Researcher: The binder, an antibody Fv, covers a patch of helices and loops on an HTH-like domain-containing protein from Pseudomonadota.

Target: MAITTTLASIGEALEKSPRNGYVAELHLQVIKHHNALQNVTGKEFCEGLGIGTSFGTEFAKMKKIAPRLIQAGLDVDKL

Starting binder: VH: QVQLVQSGAELKKPGSSVKVSCKASGYIFLVQAMNWVKQAPGQGLEWIGRIRIVTDDIHYNQDFKDKATLTVDKSTNTAYMELSSLRSEDTAVYYCARLRDRSLQDWGQGTLVTVSS VL: DIQMTQSPSTLSASVGDRVTITCKASENIDYTLSWYQQKPGKAPKLLIYGASNLQTGVPSRFSGSGSGTDFTLTISSLQPDDFATYYCGQYDYFRFTFGQGTKVEVK

Modelled complex:
């Protein structure tokens, strides 16, 4: 999967999110796409997406928890 | 250094069309939506639409749905806006602008399109 | 559609004055409000995003406040470079909507 397409879909999802649900949507999108984002740094993610680099911490956190959530039964395709 | 460089001024006759270009550099062009804004002489800003081609996210302001067509050339990182069936009220400066964090953070220099008989 | 109403439409001020421009949204937009500056013959320039966040390179005399429906742009001490037209704007994915503008001119 081309990383450009993944980042663009995440950006669109963030723009569609409720105004007060932006960070929640960011978390869900990183978990949903964690496989495609495996080799992407928080800095690359934020710069590519055009969001504040302070979200790099949220990116790293969600990438860390995603495998355990999936192992526990989370279906990322339903996110 | 994000840069949006637009094509030069155009003088057009009523009924013709014009295609304005916006060449982007300094960011991942295809990830972030390109937006277009109209400013008629002495008037405010009016959003025309946006395009994010890799997700087929093309959305128009209803007022421009039958007037403007937005396209992208991926190989040259260039966005285009074509205006059809030009009329005198289409005389304006047209800007491209990059959307980031729900705001238009970077703007092209503007392209004056003049429609006169 | 969300409507953005600025006031005043025109404001006369002197260098050193404190300038306040307001923007009212027709419905709750939380904090998703941006402010732009435009000088004659130039493209608009982003000043503030998210109601109160100063864009990089913008002087600290500019500030924004508000949430919900009522927003304010403040210039604490007007400089010669600040005579321009100011626009507020909001984006809800479906439409980008601008206020009608506030022209700040020499008194």
């Amino acid at each position: 999967m081309a990383i450009t397409t993944t980042l663009a879909s995440i950006g669109e999802a963030l723009e569609k999110s409720p105004r007060n649900g932006y960070v929640a949507e960011l978390h869900l999108q990183v978990i949903k796409h964690h496989n495609a984002l495996q080799n992407v740094t928080g800095k690359e993610f934020c710069e590519g997406l055009g969001i504040g680099t302070s979200f790099g911490t949220e990116f790293a956190k969600m990438k860390k928890i995603a495998p355990r959530l999936i192992q526990a039964g989370l279906d990322v395709d339903k996110l | 250094q994000v840069q949006l460089v637009q094509s030069g001024a155009e003088l057009k006759k009523p009924g013709s069309s014009v295609k304005v270009s916006c060449k982007a550099s300094g960011y991942i062009f295809l990830v972030q939506a390109m937006n277009w804004v109209k400013q008629a002489p002495g008037q405010g800003l009016e959003w025309i639409g946006r395009i994010r081609i890799v997700t087929d996210d093309i959305h128009y302001n209803q007022d421009f749905k039958d007037k403007a067509t937005l396209t992208v050339d991926k190989s040259t990182n260039t966005a285009y806006m074509e205006l059809s069936s030009l009329r005198s009220e289409d005389t304006a400066v047209y800007y491209c602008a990059r959307l980031r964090d729900r705001s238009l953070q970077d703007w092209g220099q503007g392209t004056l399109v003049t429609v006169s008989s | 559609d969300i409507q953005m109403t600025q006031s005043p439409s025109t404001l006369s001020a002197s260098v050193g004055d404190r300038v306040t421009i307001t923007c009212k949204a027709s419905e709750n937009i939380d904090y998703t409000l941006s402010w732009y500056q435009q000088k004659p013959g130039k493209a608009p320039k982003l000043l503030i995003y998210g109601a109160s966040n100063l864009q990089t390179g913008v002087p600290s005399r500019f500030s924004g406040s508000g949430s919900g429906t009522d927003f304010t742009l403040t210039i604490s001490s007007l400089q010669p470079d600040d005579f321009a037209t100011y626009y507020c704007g909001q984006y809800d994915y479906f439409r980008f909507t601008f206020g009608q503008g506030t022209k700040v001119e020499v008194k």

Modeller: Every structure and outcome here is computed by structure prediction, not measured. Numbering is sequential along each chain. HC and LC mark the binder's heavy and light chains; unprefixed residues are the target's. Each step is compared with the parent, the best design so far.

Researcher: Consider LC Y91F and LC F94Y. LC Y91 hydrogen-bonds to E15; LC F94 has no stable contact. Do they raise, lower or preserve binding?

Modeller: They preserve predicted binding, and the parent stays. LC F91 loses that bond but lies against E15, its backbone bonding to R19, so the hydroxyl seems dispensable. LC Y94 finds no partner.

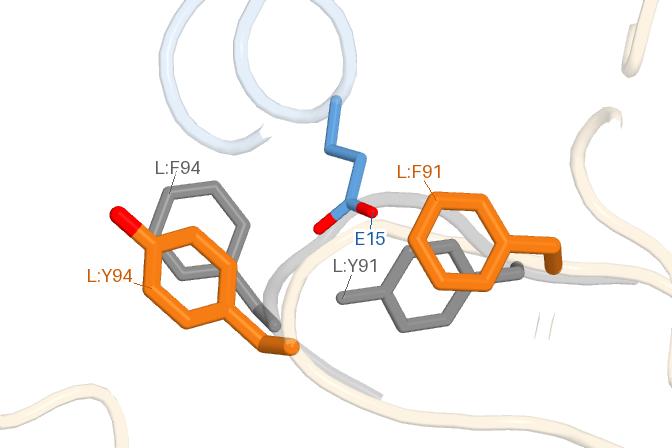
LC Y91F and LC F94Y near E15, with old side chains gray, new ones orange and target residues blue. Dashes in these pictures mark polar contacts in a single prediction; the discussion ignores those that don't recur across predictions.

Researcher: Would you expect HC R52H, HC V54I and LC T32L to help? HC R52 salt-bridges E15, HC V54 grazes T4 and A8, and LC T32 hydrogen-bonds to R19.

Modeller: No, they should hinder engagement. No reliable pose emerges; losing polar partners for E15 and R19 may be why.

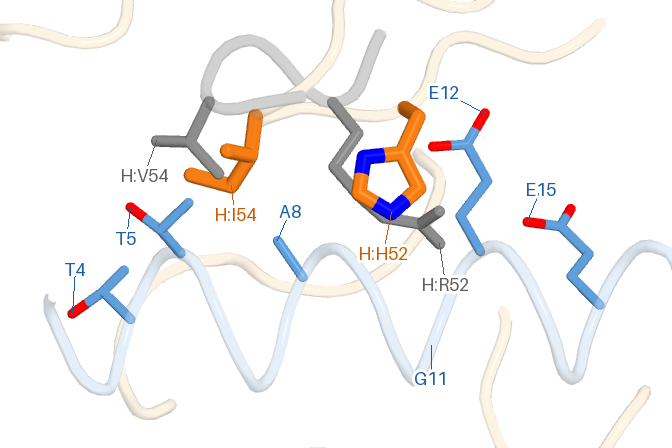
HC R52H and HC V54I near A8, E12 and E15.

Researcher: What verdict would you give HC V54L, LC Y31D and LC F94Y? Only HC V54 reaches the target, faintly.

Modeller: Very favourable; predicted binding rises greatly, making this the parent. HC L54 rests on A8, LC Y94 meets E15 and K16, and HC R50 gains a salt bridge to E15. LC D31 stays clear. Leucine's reach may help, but no swap is isolated.

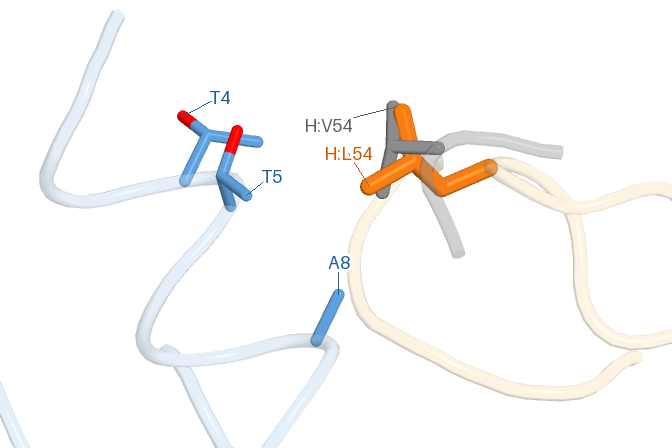
HC V54L beside T4, T5 and A8.

Researcher: Is binding better or worse after HC L99F and LC Y91I? HC L99 brushes E15 and G50; LC Y91's backbone bonds to R19.

Modeller: Much worse, the prediction says, with no dependable pose. The ring or branched isoleucine may fit poorly, but no contacts confirm it.

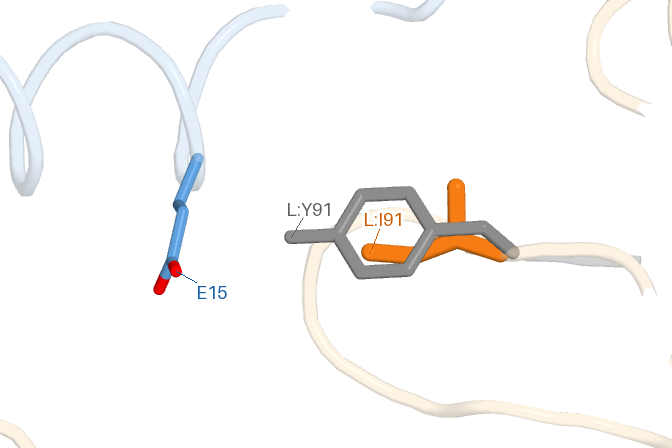
LC Y91I near E15.

Researcher: Consider HC R100Y, HC Q105H and LC I29L. HC R100 lies on G50 and bonds to I51's backbone, HC Q105 is uninvolved, and LC I29 rests on R19 with a backbone bond.

Modeller: They lower predicted binding. HC Y100 keeps the arginine's contacts, while LC L29 loses the backbone bond. That loss, or removing positive charge, could be responsible.

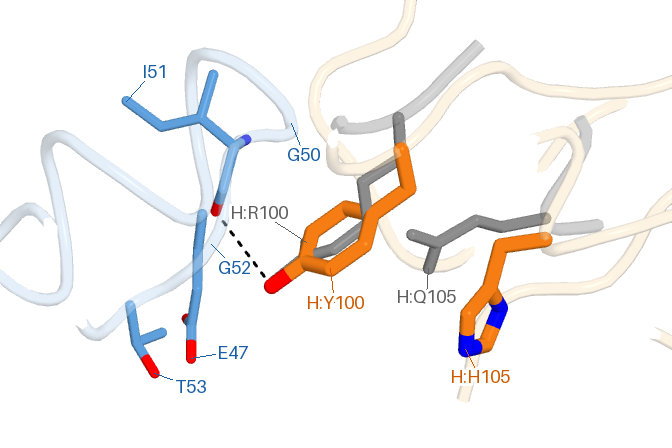
HC R100Y and HC Q105H, with G50 and I51.

Researcher: Should HC R50Y, HC R100F and LC D30N help? The old residues meet E15, G50 and I51, and R19, respectively.

Modeller: No, they should hinder engagement severely. The pose becomes uncertain. Each swap removes a charge, and the lost E15 salt bridge is a plausible cause.

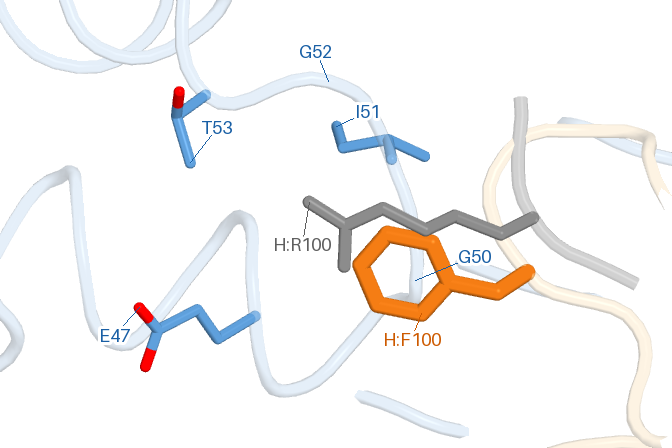
HC R100F near G50 and I51.

Researcher: Your verdict on HC L54V, HC R100Y and LC T32D? HC L54 touches A8, HC R100 meets G50 and I51, and LC T32 bonds to R19.

Modeller: Unfavourable; predicted binding falls steeply. LC D32 salt-bridges R19 and HC V54 touches T5 and A8, but HC Y100 misses the I51 bond and HC R50 loses its E15 bridge. Those losses may outweigh the gains.

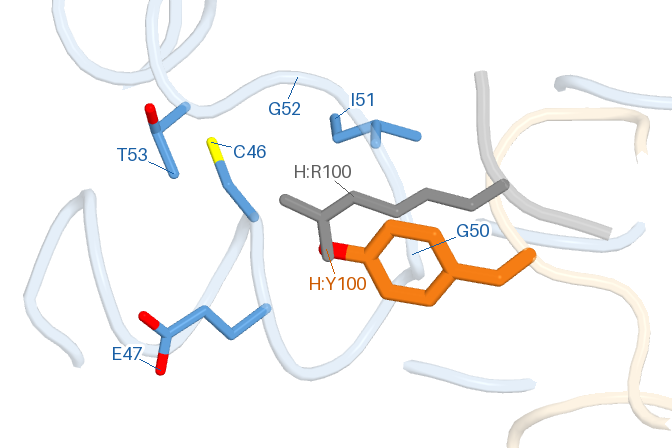
HC R100Y near E47, G50 and I51.

Researcher: Better or worse after HC R100K and LC Y91R? They currently bond to I51's backbone and, through the binder's backbone, R19.

Modeller: Better, as modelled, and this becomes the parent. HC K100 simply leans on I51, and LC R91 keeps the backbone bond. The contacts don't explain the gain, though positive charge near E15 might.

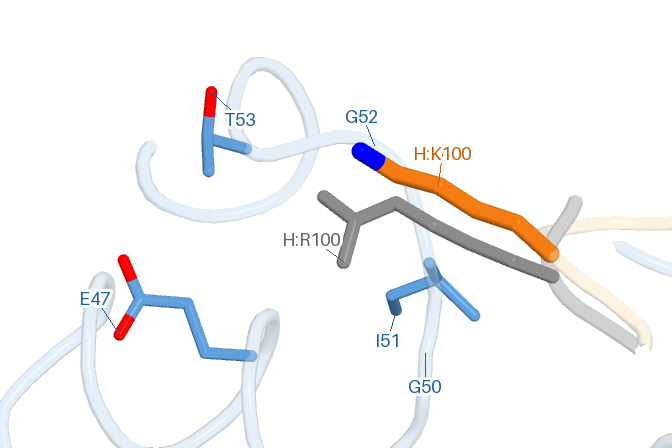
HC R100K near G50 and I51.

Researcher: Consider LC R91F and LC D92E. LC R91's backbone bonds to R19, which LC D92 salt-bridges. Which way does binding go?

Modeller: Sharply down, in the prediction. LC E92 keeps the bridge, while LC F91 lies against E15 without the backbone bond. Phenylalanine was tolerated in an earlier parent, so surrendering arginine's charge may be the cost.

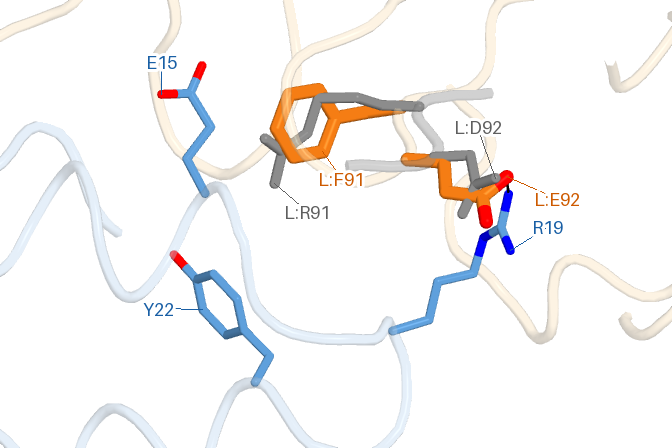
LC R91F and LC D92E near E15, R19 and Y22.

Researcher: Would HC L30V and LC I29V help? The old residues rest on T4 and R19, respectively.

Modeller: No, they should hinder engagement greatly. Both valines keep those contacts, but LC Q90 loses its hydrogen bond to R19 and LC Y93 leaves P18. Shorter side chains may subtly reseat the binder.

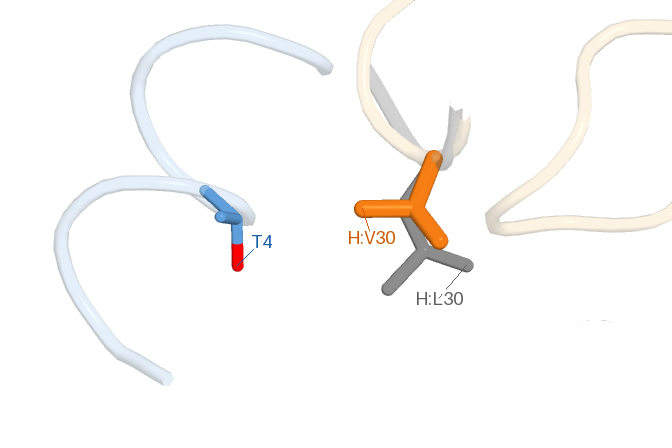
HC L30V beside T4.

Researcher: What about LC T32D, LC D92E and LC Y93Q? The first two positions bond to R19; LC Y93 covers K16, S17 and P18.

Modeller: Neutral; predicted binding is flat, so the parent stays. Both acids salt-bridge R19, and LC Q93 bonds to K16's backbone. The added bridge may offset the lost aromatic cover.

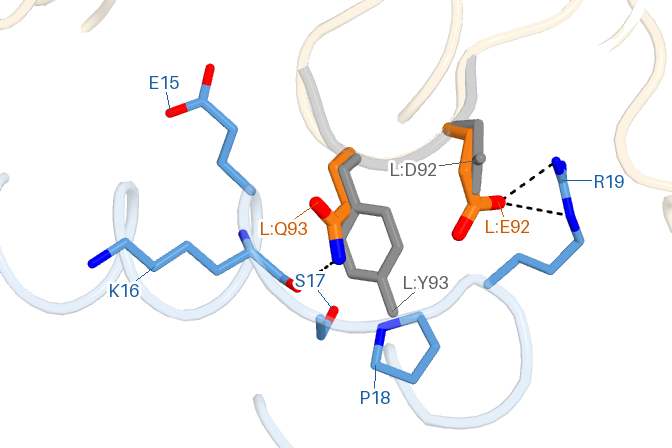
LC Y93Q and LC D92E along K16 to R19.

Researcher: Better or worse after HC I28T, HC V31L and HC K100R? HC I28 touches G48, HC V31 nestles among T4, L7 and L49, and HC K100 touches I51.

Modeller: Worse, the model suggests. HC T28 bonds to the E47 and G48 backbones, and HC R100 to I51's. However, HC L31 trades L49 for G48, and HC L30 leaves T4. Leucine may overfill that spot.

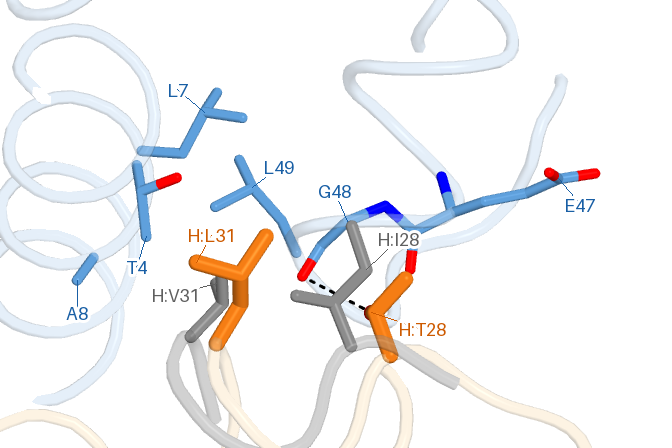
HC V31L and HC I28T near L7, G48 and L49.

Researcher: Consider HC V31F, LC I29Q and LC T32D. HC V31 occupies that same spot; the other two contact R19.

Modeller: They lower predicted binding greatly. HC F31 also loses L49, again suggesting excess bulk. LC Q29 hydrogen-bonds to R19, but LC D32 forms no bridge and LC Q90 loses its bond.

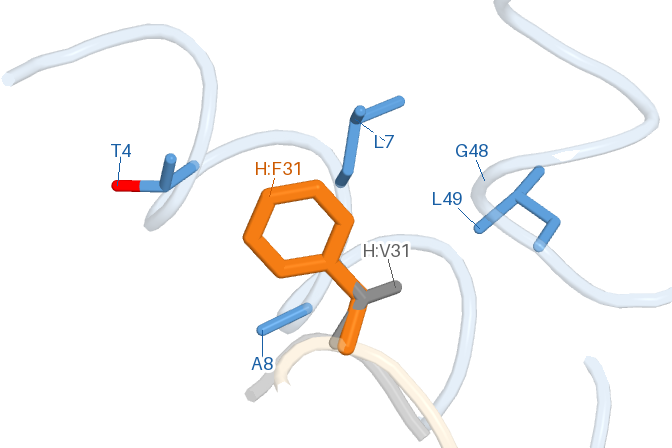
HC V31F near T4, L7 and L49.

Researcher: Would you expect HC R50K, LC D92W and LC Y93Q to help? The first two salt-bridge E15 and R19, respectively; LC Y93 covers K16 to P18.

Modeller: No, they should hinder engagement badly. HC K50 keeps its bridge, LC W92 lies on P18 and R19, and LC Q93 hardly reaches the target. A ring probably cannot replace the acid's charge pairing.

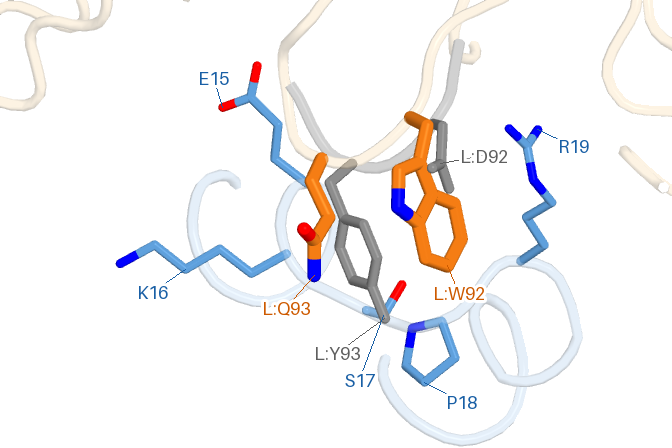
LC Y93Q and LC D92W near P18 and R19.

Researcher: Your verdict on HC L30G, HC Q32E and HC R102M? HC L30 touches T4, HC Q32 bonds to G48's backbone, and HC R102 to R19's.

Modeller: Strongly unfavourable in the prediction, with no trustworthy pose. Glycine offers no side chain for packing, and glutamate cannot donate a hydrogen bond to a carbonyl; either might matter.

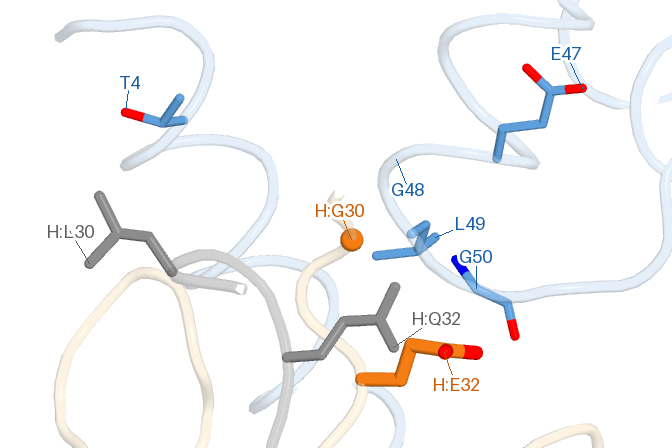
HC Q32E and HC L30G near T4 and G48.

Researcher: Better or worse after HC L54F, LC I29L and LC Y93W? The old residues touch A8, R19, and K16 to P18, respectively.

Modeller: Far worse, as computed. HC F54 adds T5 and LC L29 keeps R19, but LC W93 holds only K16 and LC D30 leaves R19. The larger rings may fit awkwardly.

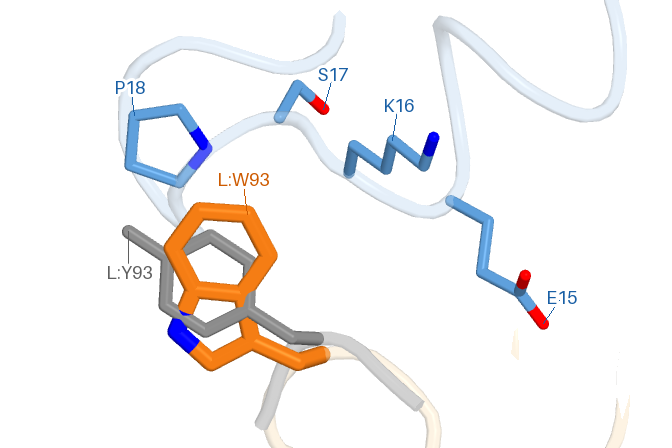
LC Y93W beside K16, S17 and P18.

Researcher: Consider HC L99K, LC T32D and LC Y93Q. HC L99 skims G50, LC T32 bonds to R19, and LC Y93 covers K16 to P18.

Modeller: They raise predicted binding and are kept. LC D32 salt-bridges R19, and HC D101 gains a hydrogen bond to Y22. HC K99 still only skims G50, and LC Q93 has no lasting contact. Both LC swaps appeared in a neutral step, so adding the lysine or keeping LC D92 may make the difference.

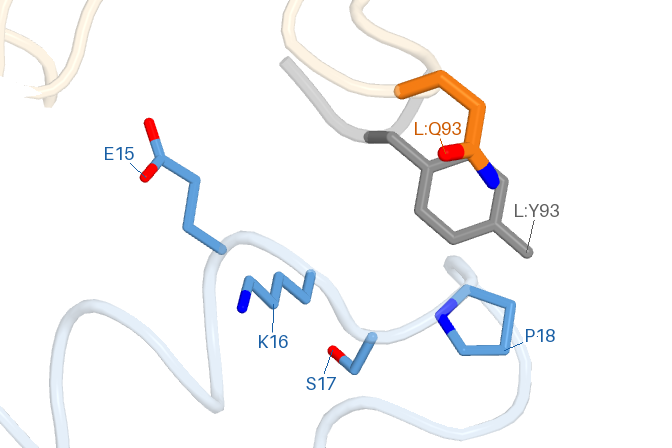
LC Y93Q beside K16, S17 and P18.

Researcher: Which design is best overall?

Modeller: That one, predicted to bind far better than the start, with a confident interface. It carries HC V54L, HC L99K, HC R100K, LC Y31D, LC T32D, LC Y91R, LC Y93Q and LC F94Y.

Final binder: VH: QVQLVQSGAELKKPGSSVKVSCKASGYIFLVQAMNWVKQAPGQGLEWIGRIRILTDDIHYNQDFKDKATLTVDKSTNTAYMELSSLRSEDTAVYYCARKKDRSLQDWGQGTLVTVSS VL: DIQMTQSPSTLSASVGDRVTITCKASENIDDDLSWYQQKPGKAPKLLIYGASNLQTGVPSRFSGSGSGTDFTLTISSLQPDDFATYYCGQRDQYRFTFGQGTKVEVK

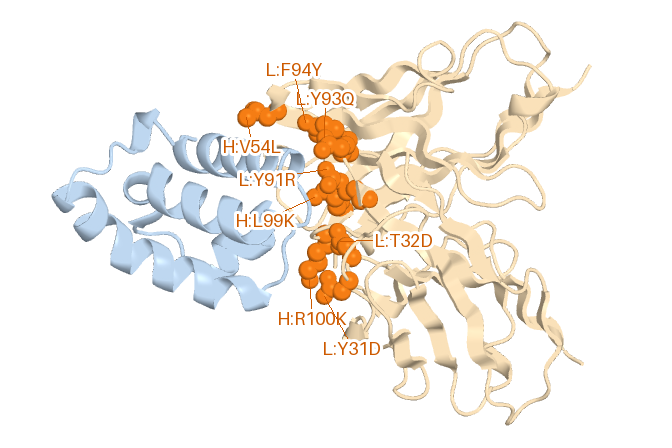
The final complex, target pale blue and binder pale orange, with side chains that differ from the start as orange spheres.

Researcher: What does this target want from a binder?

Modeller: The predictions favour matched charges: HC R50 and HC R52 against E15, with LC R91 nearby, and LC D32 and LC D92 against R19, supported by LC I29 and LC Q90. They favour modest hydrophobic side chains on the first helix: HC L30 on T4, HC V31 among T4, L7 and L49, and HC L54 on A8. From E47 to G52, they favour backbone bonds from HC Q32 and HC D101, with lysine at HC 100.

They disfavour extra bulk at HC 31, rings at HC 54 or HC 100, replacing LC I29, and removing the charges facing E15 or R19. Swaps always came in groups, so each preference is an inference.